# Nanobody mutations at a lysine-rich site on a DUF5872 protein

The target was a DUF5872 domain-containing protein from a viral metagenome, possibly just one domain of it.

Target sequence: MSKTYKSRGRGRGIATRGWKNEKPGFHQKSVMLRKCGKKCFLGPGKSFPICKKNTCKVSSKGVYSAYIRARQYRTKGRKYRNISKKANNLLIRMGEKR

Starting nanobody (VHH): EVQLVESGGGLVQPGGSLRLSCAASGFTPGHANTAWFRQAPGKEREFVAESGFGGGTLYGASVVGRFTMSRDDSKNTVYLQMNSLRAEDTAVYYCAADGPADVPGGAEYWGQGTLVTVSS

The predicted pose of the binder on its target:
Amino acid sequence: MSKTYKSRGRGRGIATRGWKNEKPGFHQKSVMLRKCGKKCFLGPGKSFPICKKNTCKVSSKGVYSAYIRARQYRTKGRKYRNISKKANNLLIRMGEKR
Amino acid sequence: EVQLVESGGGLVQPGGSLRLSCAASGFTPGHANTAWFRQAPGKEREFVAESGFGGGTLYGASVVGRFTMSRDDSKNTVYLQMNSLRAEDTAVYYCAADGPADVPGGAEYWGQGTLVTVSS
């Protein structure tokens, strides 16, 4: 009996559950940009953080949060469509969706 | 529209205490990261304290143990209780916030500041 791994994305509520406790605060984002660099932010500056606070480790919850938010704003400009594409590609690489 | 208005600054003697308030509007209560910063004349702005979306408070090394940040979500107000004040705490104190969670563009909001002077 083989175990089938779901390769489809998770529901939005489950996929981002607990992110509010992991996402960096106001000043923490500044510190993380300095220490971790742009890998922890999918948008310009300190926007769309995706790493767990106090770390340089990308969180799938953070990437899902960025994906959902960027899609909400997809009609507000090309940068949001680009951010959602980056987030989607990253989720695929992490094995979180297809 | 997001607005942050600080109050409670003034003149206080070394060793004294002062409580700053930051009234916020335009947020959903409990959905913003908030922080206090200060800027003394001729110096760069310095981190003082922040409270994250999920709770928990982080303090700058120069104020840890003396300052306490708190919030009252029913009044949409954050506070900075400053005890054991020293001359080097003299600065304009700013309240800052991110907009509602993960606001695109990394929008930051700042108050106009309230002056605290610690002098004999």

The site comprised target residues W19 to K29, a loop around F48, and helical residues from S65 to I83, mixing aromatic rings with positive charges. Numbering runs sequentially along each chain, without an antibody scheme. Every structure and binding effect here was computed, and none was measured. Each mutant was built on and compared with the template, the best design up to then.

## 1. G54S and E108I

Predicted binding was greatly reduced, and the mutant could not be placed reliably. In the template, G54 in CDR2 had grazed target K20 and N21, while E108 in CDR3 had touched target F26 and formed a salt bridge with K46. Isoleucine cannot pair with lysine, though either mutation could have been responsible.

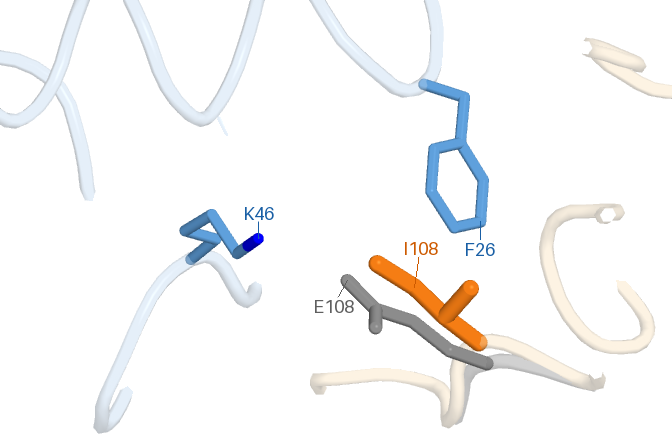
E108I overlaid on the template's pose near target F26 and K46, with the old side chain gray, the new one orange and target residues blue. The close-ups each come from a single predicted structure, whose polar contacts are dashed; the text counts only contacts that most of the models share.

## 2. F53S and P100D

This mutant was predicted to bind more tightly and became the template. In CDR2, F53 had rested against target K20, whereas serine hydrogen-bonded to K23. In CDR3, P100 had brushed target R69, and aspartate found no lasting partner. The hydrogen bond or the added negative charge may have suited this basic surface.

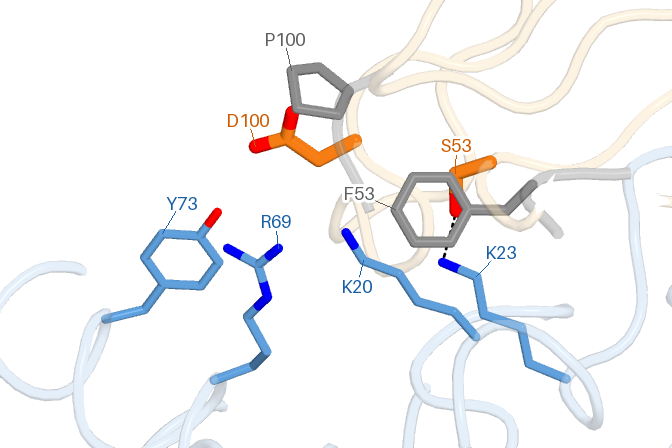
F53S and P100D with target K20, K23, R69 and Y73.

## 3. E50L

Predicted binding was sharply reduced, with no dependable pose. E50 in CDR2 had lain against target G25, H27 and Q28 and hydrogen-bonded to the backbone of F26, H27 and Q28. Leucine cannot accept hydrogen bonds, which probably removed an anchor.

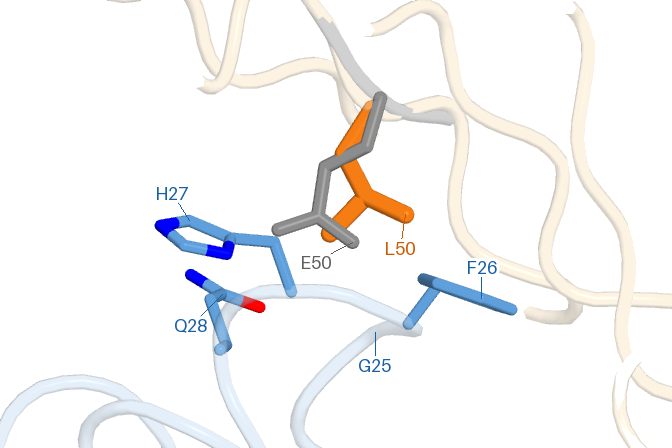
E50L overlaid on the template's pose beside target G25, F26, H27 and Q28.

## 4. E50S and P104V

The pair was predicted to bind far more weakly, and its placement was uncertain. Serine may have been too short for E50's bonds to the target backbone. However, the mutant also replaced P104, which had nestled among target F48, Y73 and Y80 from CDR3.

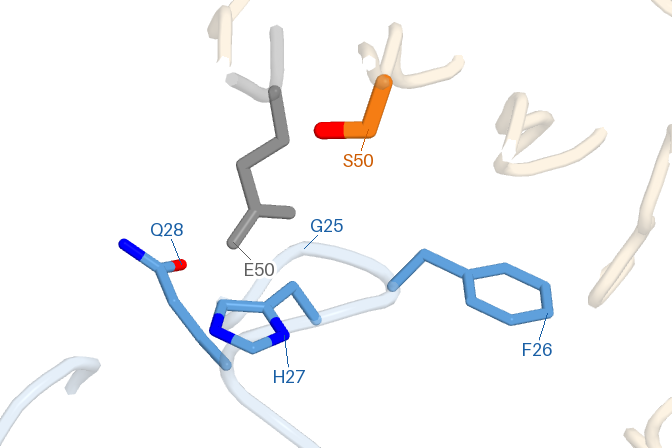
E50S with target G25, F26, H27 and Q28.

## 5. L58Y and E108P

Predicted binding was reduced. L58 in CDR2 had leaned on target Q28, while tyrosine only skimmed Q28 and target K53. P108 still touched target F26 but gave up the K46 salt bridge. Binder F37 also lost target H27, and a new bond from binder N33 to the target P24 backbone apparently did not compensate.

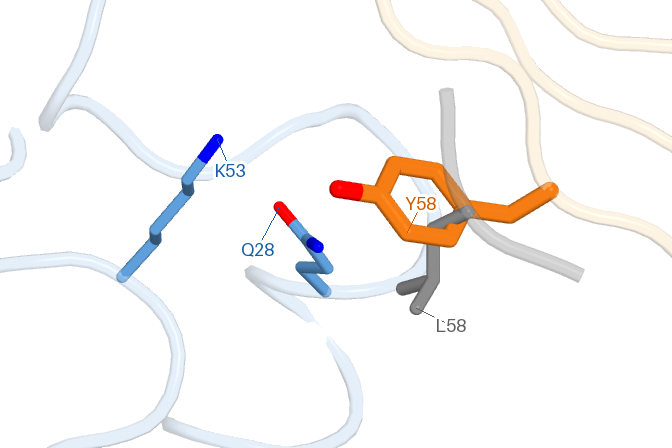
L58Y with target Q28 and K53.

## 6. S53R and P104V

Weaker binding was predicted. Arginine replaced the hydrogen bond to target K23 with a positive charge close to K23 and R69, a likely repulsion. Valine failed to keep P104's contacts with target F48, Y73 and Y80. Both changes plausibly contributed.

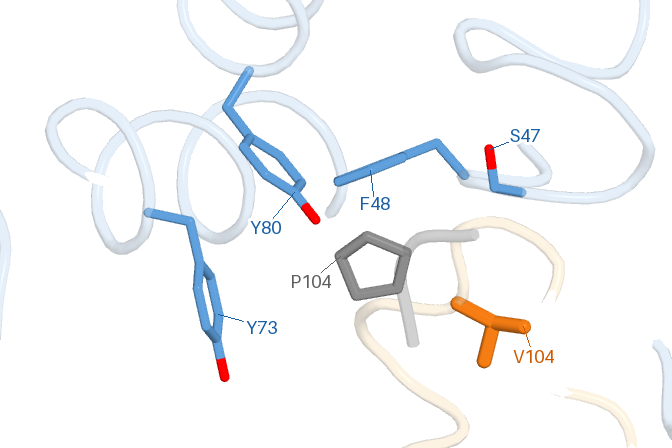
P104V with target S47, F48, Y73 and Y80.

## 7. A101N

Predicted binding was improved, and A101N joined the template. This CDR3 alanine had touched target K23. Asparagine instead lay against target F48 and R69, with a backbone hydrogen bond to R69. Its longer reach seemed to outweigh the loss of contact between binder P104 and target Y80.

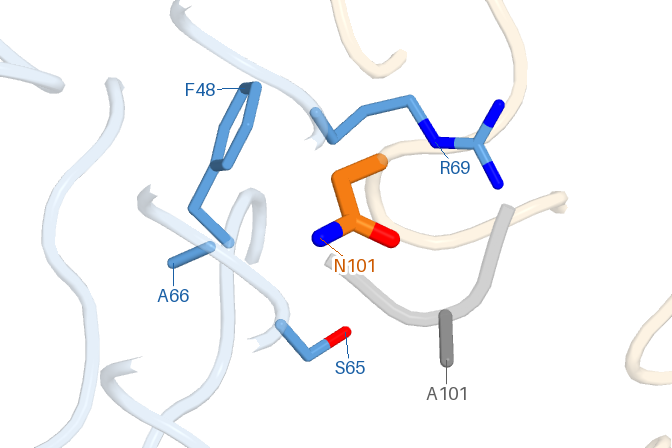
A101N with target F48, S65, A66 and R69, the old binder overlaid on the new pose.

## 8. A96L and V103F

These CDR3 mutations greatly reduced predicted binding. F103, like valine, only grazed target Y73. L96 kept alanine's contact with target F26, but binder N33 and A35 lost theirs, and the salt bridge from binder E108 to target K46 disappeared. Leucine may have crowded the space around F26.

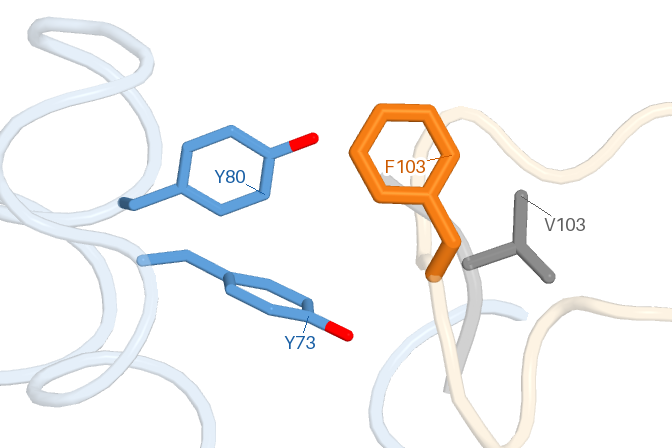
V103F with target Y73 and Y80.

## 9. G55N and L58Q

Predicted binding was essentially unchanged, so the template stayed. In CDR2, G55 had no regular partner, and asparagine only brushed target K20, N21, K23 and K53. Glutamine loosened L58's contact with target Q28. Binder S53 lost its bond to target K23, perhaps offset by binder E50 and P104 settling against target Q28 and Y80, respectively.

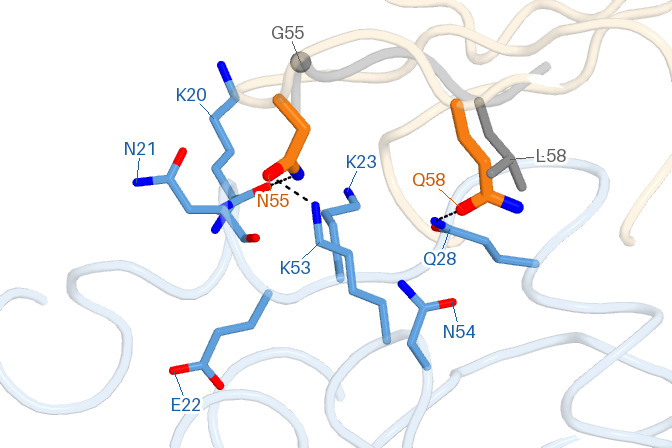
G55N and L58Q with target K20, N21, E22, K23, Q28, K53 and N54.

## 10. N101Y and G105M

Tighter binding was predicted, and both mutations were carried forward. Tyrosine kept the contacts with target F48 and R69, added A66, and hydrogen-bonded to W19, though the backbone bond to R69 went. G105 in CDR3 had only skimmed target K79 and Y80, whereas methionine fitted among P44, S47, F48, K79, Y80 and I83. Both larger side chains appeared to fill available space. Binder N33, D98 and G99 also gained polar links to target K23, K46 and K29, respectively.

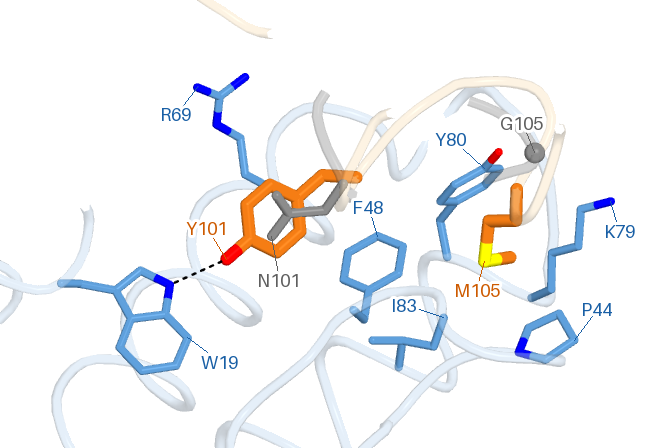
N101Y and G105M with target W19, P44, F48, R69, K79, Y80 and I83.

## 11. A96L and Y101L

The mutant was predicted to bind much more weakly. L101 lost tyrosine's bond to target W19 and its close packing, merely brushing R69 and Y73. With L96 present, binder N33 and A35 again lost target F26, strengthening the case for crowding, although A96L was not tested alone.

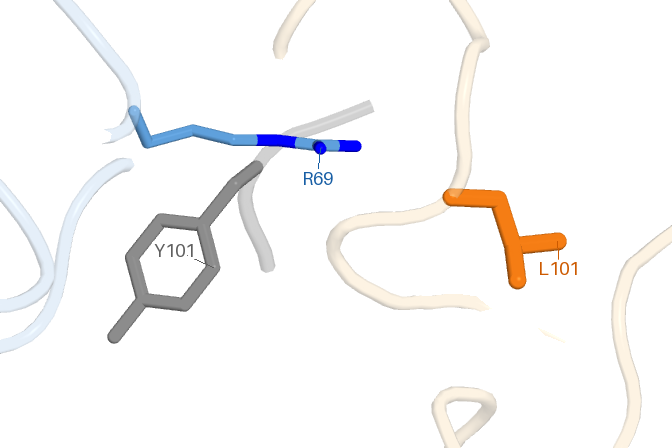
Y101L with target R69, the old binder overlaid on the new pose.

## 12. Y101W and G106T

Predicted binding was reduced. Tryptophan lay against target F48, R69 and Y73 but lost A66 and the hydrogen bond to W19, suggesting that ring size could not replace tyrosine's hydroxyl. Threonine, which lost G106's faint contact with target S47, may also have constrained CDR3.

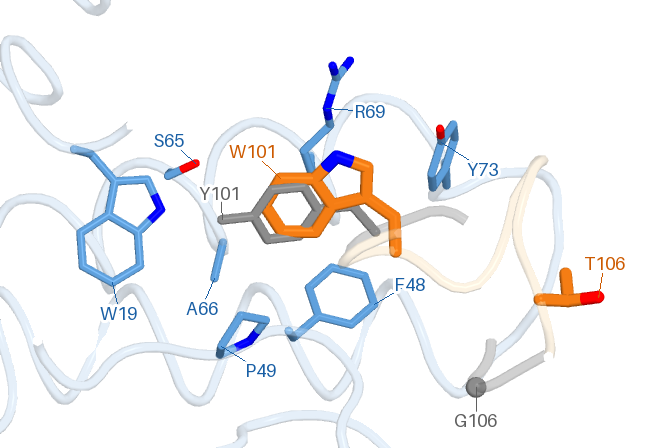
Y101W and G106T with target W19, F48, P49, S65, A66, R69 and Y73.

## 13. A35L and S53T

A large reduction in binding was predicted, and no reliable pose emerged. A35 in CDR1 had sat against target F26, and binder S53 had touched target K20 and bonded to K23. Since threonine keeps a hydroxyl, crowding by leucine seemed the likelier cause, but remained unproven.

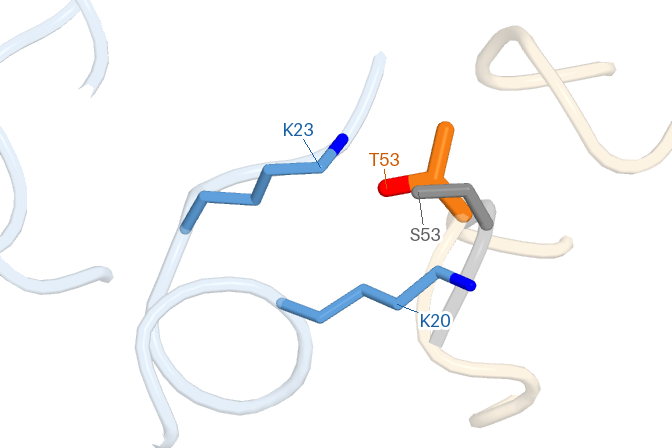
S53T overlaid on the template's pose near target K20 and K23.

## 14. D98E

This single CDR3 mutation greatly reduced predicted binding. Aspartate had touched target F26 and bridged both K29 and K46, and glutamate lost K46. Hydrogen bonds from binder N33, G99 and D100 to target K23, K29 and F48, respectively, also vanished. With the charge unchanged, the extra methylene probably upset a closely fitted network.

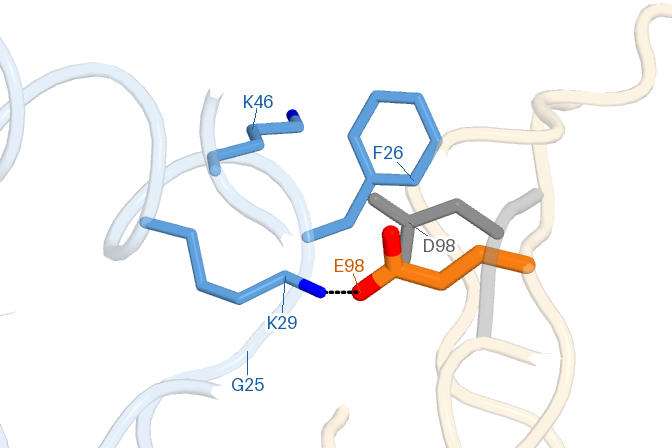
D98E with target G25, F26, K29 and K46.

## 15. D102G and E108F

The pair was predicted to bind more weakly. In CDR3, glycine turned D102's faint contact with target Y80 into a backbone hydrogen bond. F108, however, lost the salt bridge to target K46 and hardly reached F26. Both mutations removed negative charge, a plausible cost on this surface.

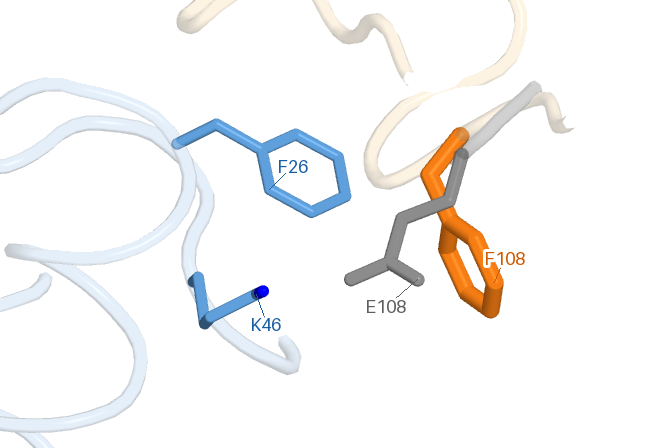
E108F with target F26 and K46.

## 16. V103I

Predicted binding stayed about level, and the template was kept. V103 had by then come to rest against target Y73 and Y80, while isoleucine held no lasting contact. Binder E108 drew against target K46. The valine contacts may therefore have contributed little.

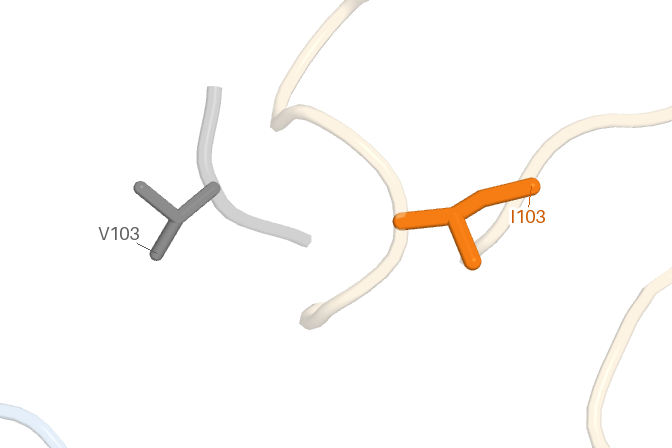
V103I, with the old binder overlaid on the new pose and no target residue near enough to draw.

## 17. E50S

On its own, E50S was predicted to bind far more weakly. Serine only grazed target F26 and H27, the backbone hydrogen bonds were lost, and the pose shifted. Together with E50L, this suggested that the position needed both glutamate's reach and its carboxylate.

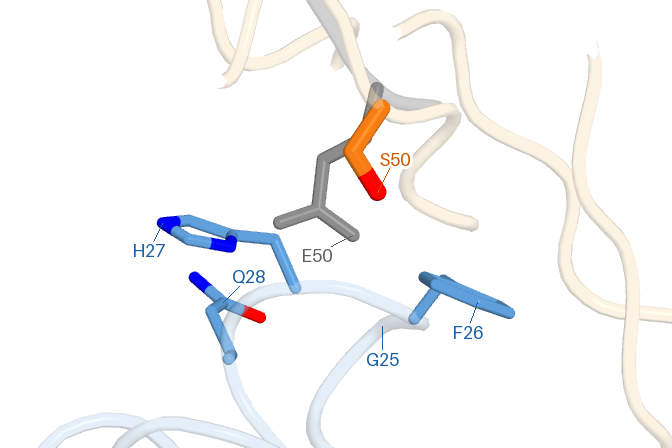
E50S with target G25, F26, H27 and Q28.

## 18. D100P and V103S

Predicted binding was reduced, and neither new residue kept a stable contact. In this template, D100 had formed salt bridges with target K23 and K29, touched P49 and bonded backbone to backbone with F48. Proline lacks both the charge and a backbone NH. Because V103I had shed the contacts with target Y73 and Y80 at no clear cost, D100P was the likelier cause.

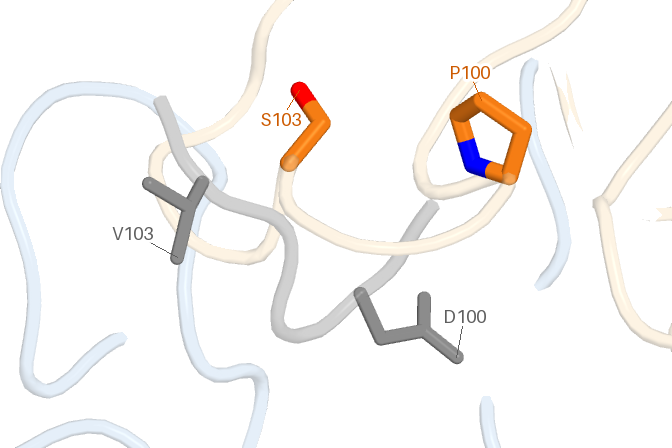
D100P and V103S, with the old binder overlaid on the new pose and no target residue near enough to draw.

## The best design and what the target wants

Mutant 10 was the best overall, carrying F53S, P100D, A101Y and G105M. Its interface was modelled with confidence, and its predicted binding was greatly improved over the start.

Final sequence: EVQLVESGGGLVQPGGSLRLSCAASGFTPGHANTAWFRQAPGKEREFVAESGSGGGTLYGASVVGRFTMSRDDSKNTVYLQMNSLRAEDTAVYYCAADGDYDVPMGAEYWGQGTLVTVSS

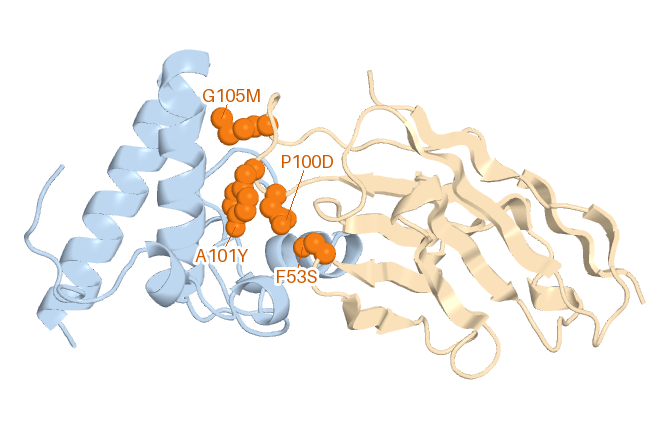
The final complex, with the target pale blue, the binder pale orange and side chains that differ from the start as orange spheres.

The predictions favored a snug pocket for target F26, lined by binder N33, A35, F37, A96, D98, E108 and W110, with small residues at 35 and 96. Beside it, they favored glutamate at 50 to hold the target backbone from F26 to Q28.

The target's K23, K29 and K46 were best met by binder D98, D100 and E108, with serine at 53 also bonding to K23. Larger side chains suited 101, where tyrosine reached target W19, and 105, where methionine filled the patch around target F48, Y80 and I83.

The clearest things to avoid were leucine or serine at 50 and lengthening D98. Evidence from paired mutations also argued against bulk at 35 or 96, positive charge at 53, valine at 104, and removing the acids at 100 or 108.